Client: Which surface of the target does this binder cover?

Consultant: It lies across the strands and neighboring loops of a DUF5655 domain-containing protein from Eubacteriales, a surface mixing nonpolar patches with polar and positively charged groups. All structures and outcomes here come from computation, not measurement.

Client: The target sequence is: MDVLRFFDRRPRELELYQAFAAKVLAARPDTHIRVLKSQITLENRHGFAFVSLPRRKVGEPSVVVSIGLPYRISSPRIWMAVEPYPNRWTHHLLLSDETQLDAELMGWITEAAAFAAAK

The starting 94-residue minibinder is: MSSKDKVLVAYEKLFEDDFDNYILLVSLLNSDGDSPEGAKLIVKALEKYSKKHKDKSKVIKALKAAEEYFEEYGDKLADTVKEAKKLIKKLEKQ

A model of the two together, with the target as the first chain:
């Protein structure tokens, strides 16, 4: 499975993913990308960030970014947070514009990568 | 109650909410589904959930999604893929 097939007929979502992935790889060049049927996983020892397509209509072309952390992010940017087991939180946020790839988001990615590496 | 049993109860609770059972399953898979131990517990939790509900269609859909996820990890999760397929066939007969 490759990225172009994952985003078939979704050129805006592909642009958003490519911008996100480029920033992650620039900061963490050791990142491995795994393209699954329903999501793209960014991983070191384990997945630390995940990119998928919204399952419901969201008004404008967007991707879902999901982030694994040992704590719950307290931010209105997070539309869903799930704790499957104590101190293991998966957060979901929408990415609809490249300006949302800011220092706050990249800080969360840095923490998520450290958390996954230490698992 | 053992720590393994506590994890299973937590996973079962994830499947009770109706926001989008898929988002809850994906969250669990992203957290624990890339290891043999976590993947096996996820399948076991789906089996336990299936026993609480007469209509198996929702859990079968979840198991098929989980199976596809596990297949992307090749040999690492191959045993869990076999377990998931067996459970799917069992539930489809009910």

How do they meet?

Consultant: The binder's first helix crosses target V82, P84, T90 and H92, the following loop reaches target H46, and the third helix meets target R34, L36 and K37. Each step is compared with the parent sequence, the best design so far.

Client: True or false: the replacements S31Q and Y73W together would favor binding.

Consultant: False; they are predicted to disfavor it. In the first helix, Q31 keeps serine's backbone hydrogen bond to target K119, rests against R88, and adds bonds to T90, K119 and the W89 backbone. In the third helix, W73 extends tyrosine's contact with target R34 to L36, T41 and E43. However, the binder shifts and its Y69 leaves target L36. Neither replacement can be blamed alone.

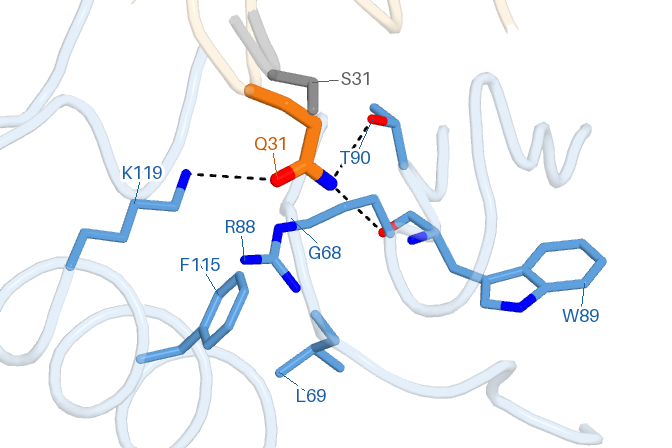
S31Q near target R88, W89, T90 and K119, with the old side chain gray, the new one orange and target residues blue. Here and below, any dashes link polar atoms that lie close in one sampled model; the description keeps to bonds found in a majority of the models.

Client: What's the binding verdict on D34S?

Consultant: Unfavorable: weaker predicted binding. The binder's loop aspartate lies against target H46 and hydrogen-bonds to it, whereas serine only grazes it. The binder also shifts, loosening its hold on target V82. Serine may be too short to seat this loop.

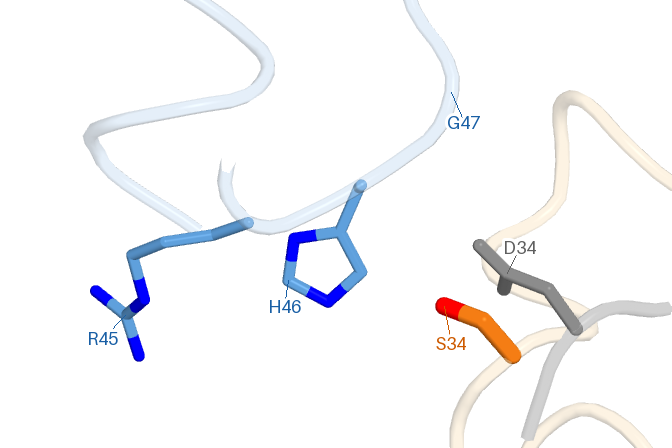
D34S beside target R45, H46 and G47.

Client: Is S31D harmful or helpful to the complex?

Consultant: Harmful, in the model. Aspartate trades the backbone hydrogen bond to target K119 for a salt bridge and touches target Y85 and R88 as the binder moves. Pairing opposite charges is apparently not enough here.

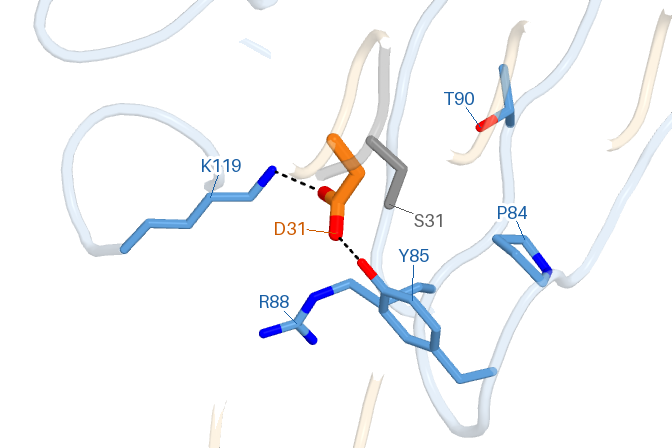
S31D among target Y85, R88 and K119.

Client: True or false: D34L would favor binding.

Consultant: False; predicted binding is far worse. Aspartate's contact with target H46 gives way to a complex too uncertain to describe. Leucine is similar in size but nonpolar, so this loop position may need a polar side chain.

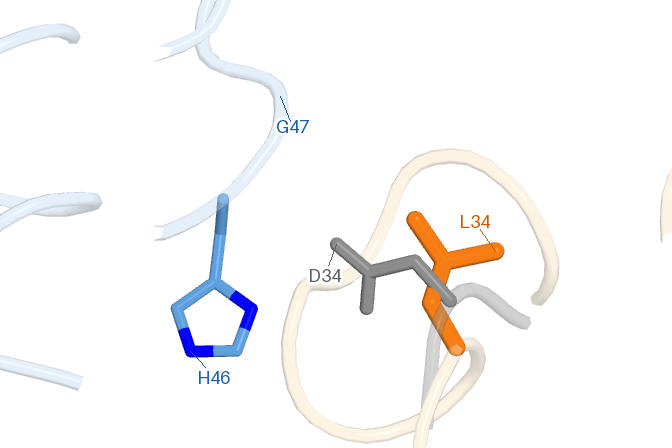
D34L, laid onto the parent's pose, near target H46 and G47.

Client: What's the verdict on V7S with N30W?

Consultant: Indifferent: no real change is predicted. In the binder's strand, serine only brushes target Y85, which valine rests against. In the first helix, tryptophan gives up asparagine's hydrogen bond to target Q39 but covers Q39, F50, S66 and H92. Gains and losses may cancel, and the parent sequence stays.

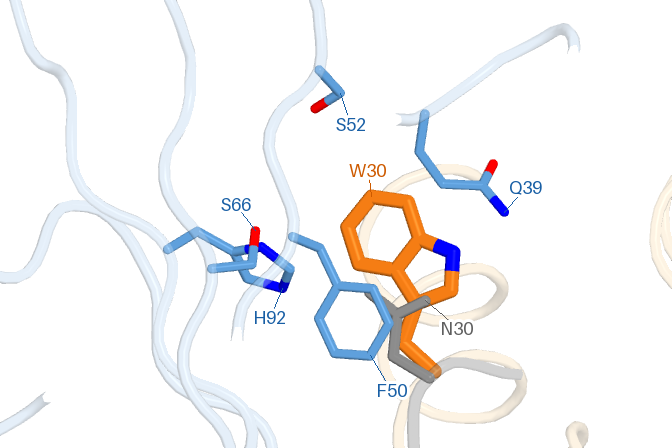
N30W near target Q39, F50, S66 and H92.

Client: Are D34H and Y69T together harmful or helpful?

Consultant: Harmful, by prediction. Histidine loses aspartate's hold on target H46 and finds no steady partner, while threonine in the third helix hardly reaches target L36, tyrosine's packing partner. The binder shifts too. Either loss could contribute.

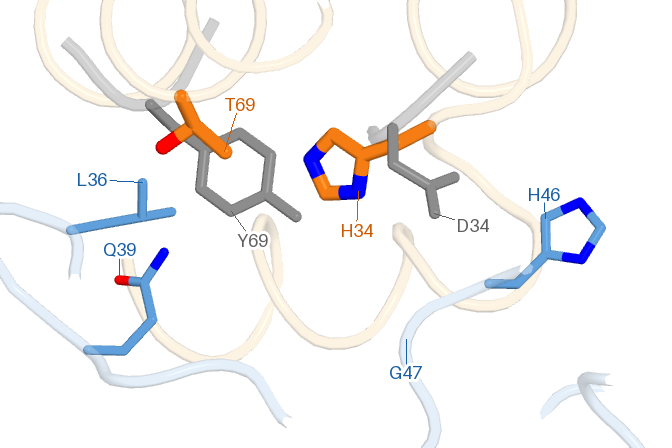
D34H and Y69T with target L36, Q39, H46 and G47.

Client: True or false: Y73A would favor binding.

Consultant: False; weaker binding is expected. Alanine keeps little of tyrosine's contact with target R34, and binder E72 loses its backbone hydrogen bond to that arginine. An aromatic ring probably offers arginine a broad surface that a methyl group cannot.

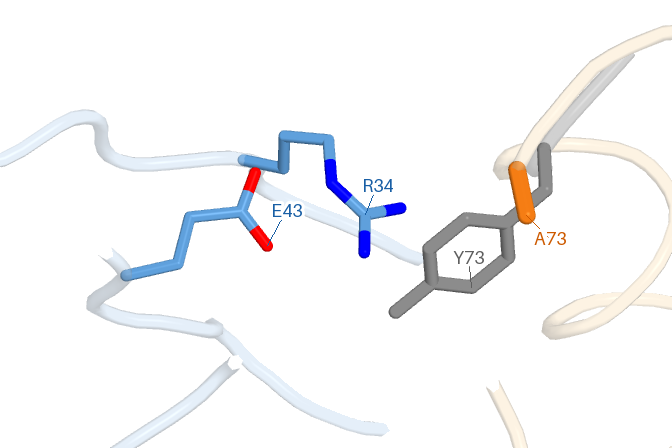
Y73A beside target R34 and E43.

Client: What's the binding verdict on L28M?

Consultant: Favorable: stronger predicted binding, so M28 enters the parent sequence. Both side chains meet target P84 from the first helix, but the binder resettles, with its L41 reaching target Y85 and its Y69 hydrogen-bonding to target Q39. Flexible, unbranched methionine may permit a better overall fit, although some other contacts are lost.

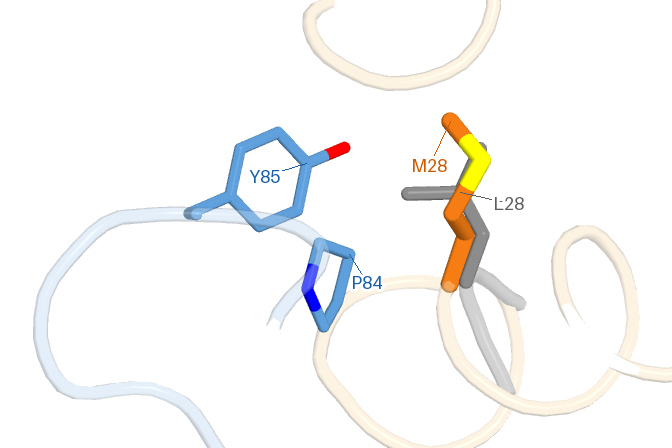
L28M beside target P84 and Y85.

Client: Is Y73N harmful or helpful?

Consultant: Harmful, as modelled. Tyrosine now lies against both target R34 and L36, while asparagine offers only a hydrogen bond to R34. The binder shifts, and its Y69 loses target L36 and Q39. A small polar group seems a poor substitute for the ring.

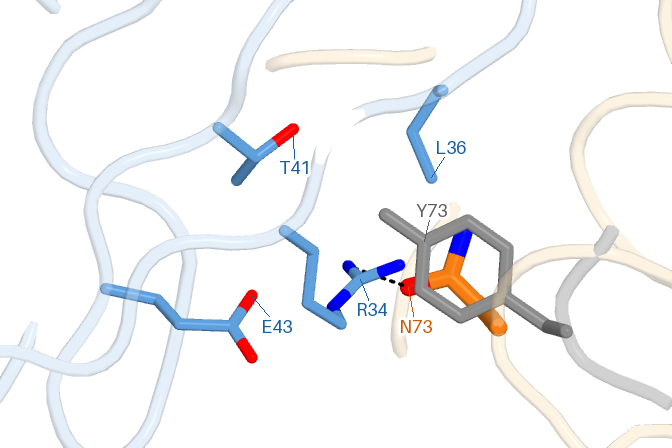
Y73N near target R34, L36, T41 and E43.

Client: True or false: relative to the parent sequence, V59I would favor binding.

Consultant: True, by prediction, and I59 is carried forward. Neither residue at this third-helix position has a steady target contact. Elsewhere, binder N30 gains packing with target T90, and binder Y69 with target Q39. The extra carbon might adjust the binder's internal packing, but the contacts give no direct explanation.

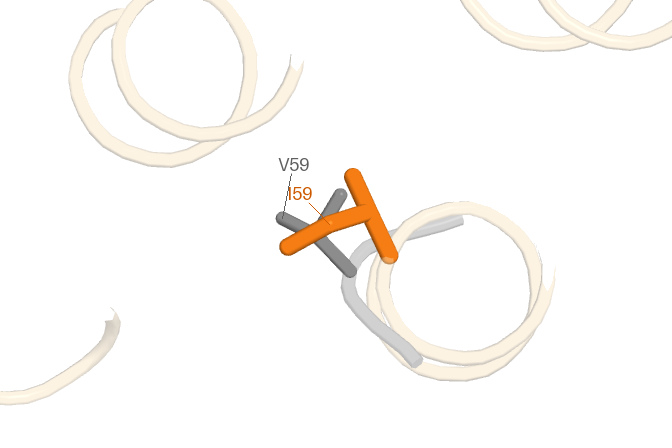
V59I, with no target residue close enough to be drawn.

Client: What's the verdict on Y69V?

Consultant: Unfavorable: much weaker predicted binding. Tyrosine sits against target L36 and Q39 and hydrogen-bonds to Q39, whereas valine merely skims L36. The site appears to reward both reach and a polar tip, and valine has neither.

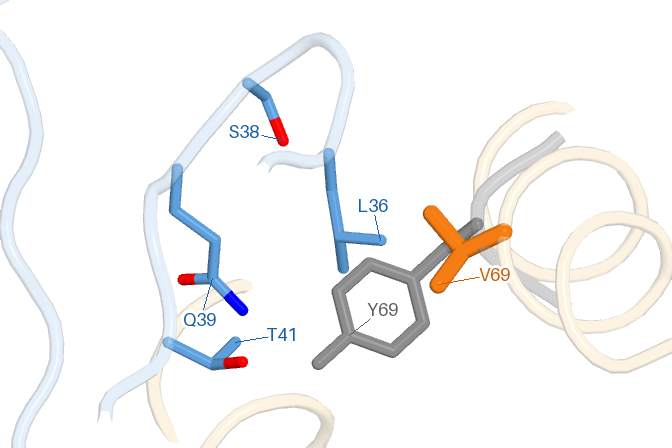
Y69V near target L36, S38, Q39 and T41.

Client: Is Y11K with S31Q harmful or helpful?

Consultant: Helpful, in the prediction, and both join the parent sequence. Binder loop position 11 has no steady target contact just before or after. Q31 gives up serine's contact with target Y85 but keeps the backbone bond to K119, lies against G68 and R88, and hydrogen-bonds to T90 and the W89 backbone. The binder shifts, and its D32 loses a salt bridge to target R88.

Glutamine's amide can both donate and accept hydrogen bonds, which plausibly suits this site, but neither replacement is tested alone. S31Q also appears in the unfavorable first step, so its companion or the surrounding sequence seems to matter.

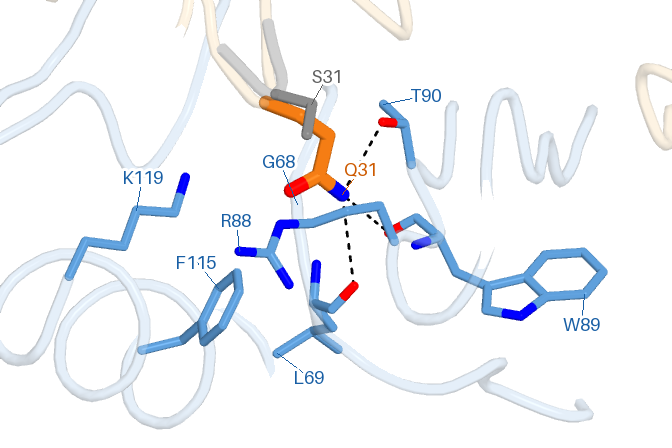
S31Q among target G68, R88, W89, T90 and K119.

Client: True or false: V7D would favor binding.

Consultant: False; predicted binding is about the same, so V7 stays. This strand valine now rests against target R72 and W89. Aspartate keeps the W89 contact and forms a salt bridge with R72, perhaps only repaying the cost of shedding water from its charge.

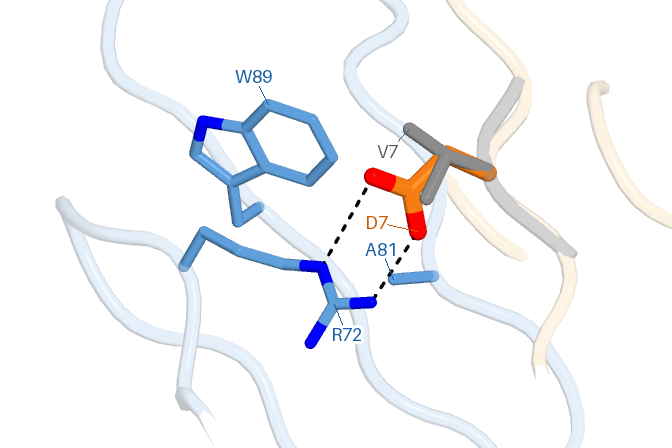
V7D near target R72, A81 and W89.

Client: What's the binding verdict on D34N?

Consultant: Indifferent: no real computed change, and D34 stays. Asparagine loses the hydrogen bond to target H46 but still lies against it and bonds to the target G47 backbone. Alongside the serine, leucine and histidine results, this suggests that shape and polarity matter more here than charge.

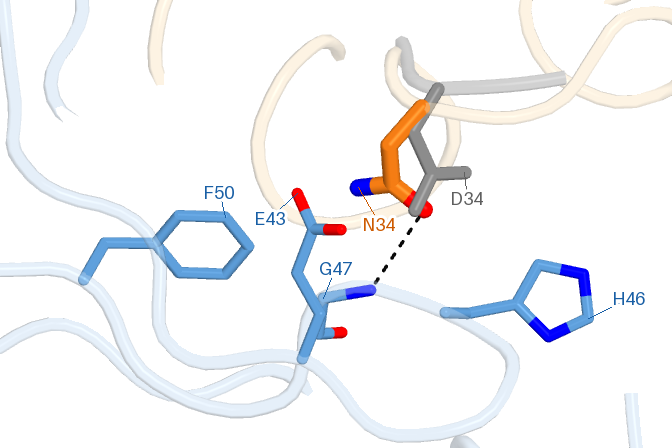
D34N near target E43, H46, G47 and F50.

Client: Is I42V harmful or helpful?

Consultant: Neither; it is predicted to be roughly neutral and is not kept. Both side chains only graze target Y85 from the binder's second helix, so removing one carbon probably changes little at the interface.

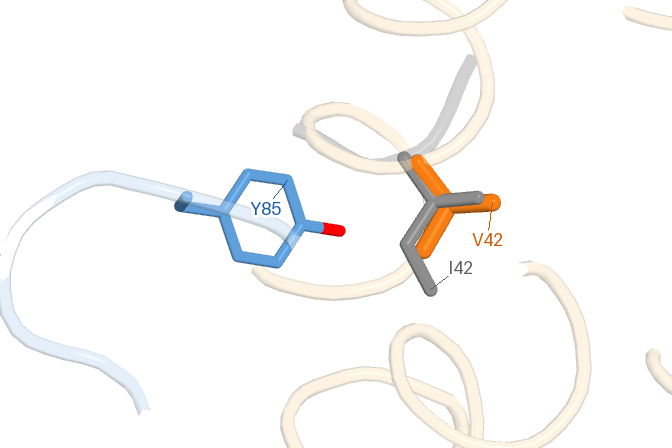
I42V beside target Y85.

Client: True or false: A10L with Q31Y would favor binding.

Consultant: False; the pair is expected to disfavor it and is dropped. In the binder's loop, leucine keeps alanine's backbone bond to target E83 but leans on V82 instead of P84. Tyrosine adds packing with target W89 and F115 and a bond to the target L69 backbone, yet loses glutamine's bonds to W89 and T90. Those bonds may matter more than added bulk, though the two effects cannot be separated.

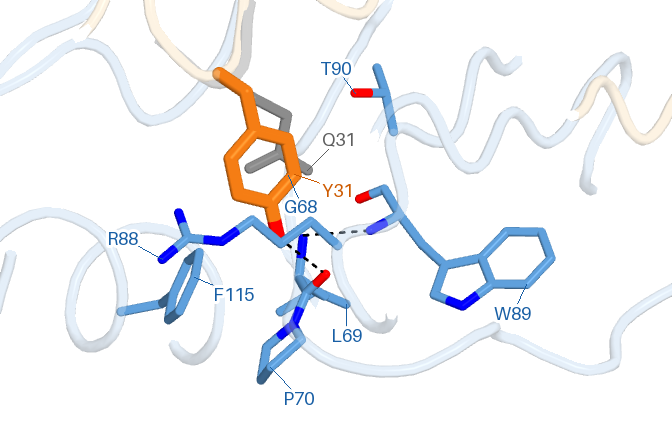
Q31Y among target L69, R88, W89, T90 and F115.

Client: Which design is best overall?

Consultant: The one carrying Y11K, L28M, S31Q and V59I. It is predicted to bind far better than the start, with a confidently modelled interface.

Its sequence is: MSSKDKVLVAKEKLFEDDFDNYILLVSMLNQDGDSPEGAKLIVKALEKYSKKHKDKSKIIKALKAAEEYFEEYGDKLADTVKEAKKLIKKLEKQ

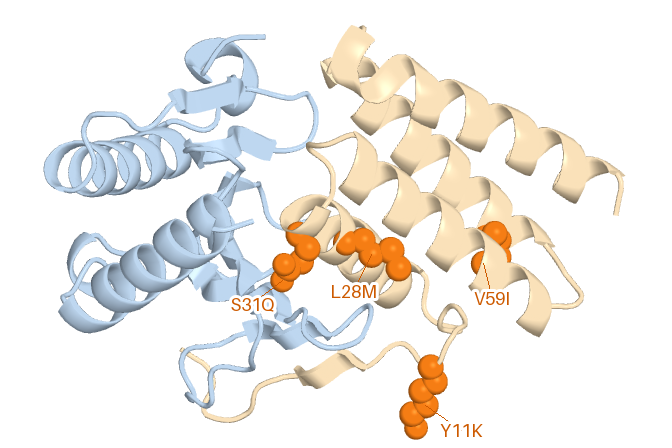
The final complex, with the target pale blue, the binder pale orange and side chains that differ from the start as orange spheres.

Client: What does this target want from a binder?

Consultant: The predictions favor a helix across the target's strands, with flexible M28 against target P84 and Y85, and uncharged polar S27, N30 and Q31 bonding to target H92, Q39 and T90. Beside it, binder K6, L8 and A10 pair backbone to backbone with target W79, A81 and E83. At binder position 34 they favor aspartate or asparagine against target H46 and G47. At binder positions 69 and 73 they favor tyrosines covering target R34, L36 and Q39, and away from the interface, isoleucine at 59.

They argue against shrinking either tyrosine, placing serine or leucine at binder 34, or placing aspartate at binder 31. A new salt bridge or a larger ring does not reliably improve predicted binding, so each replacement is best judged by what happens across the whole interface.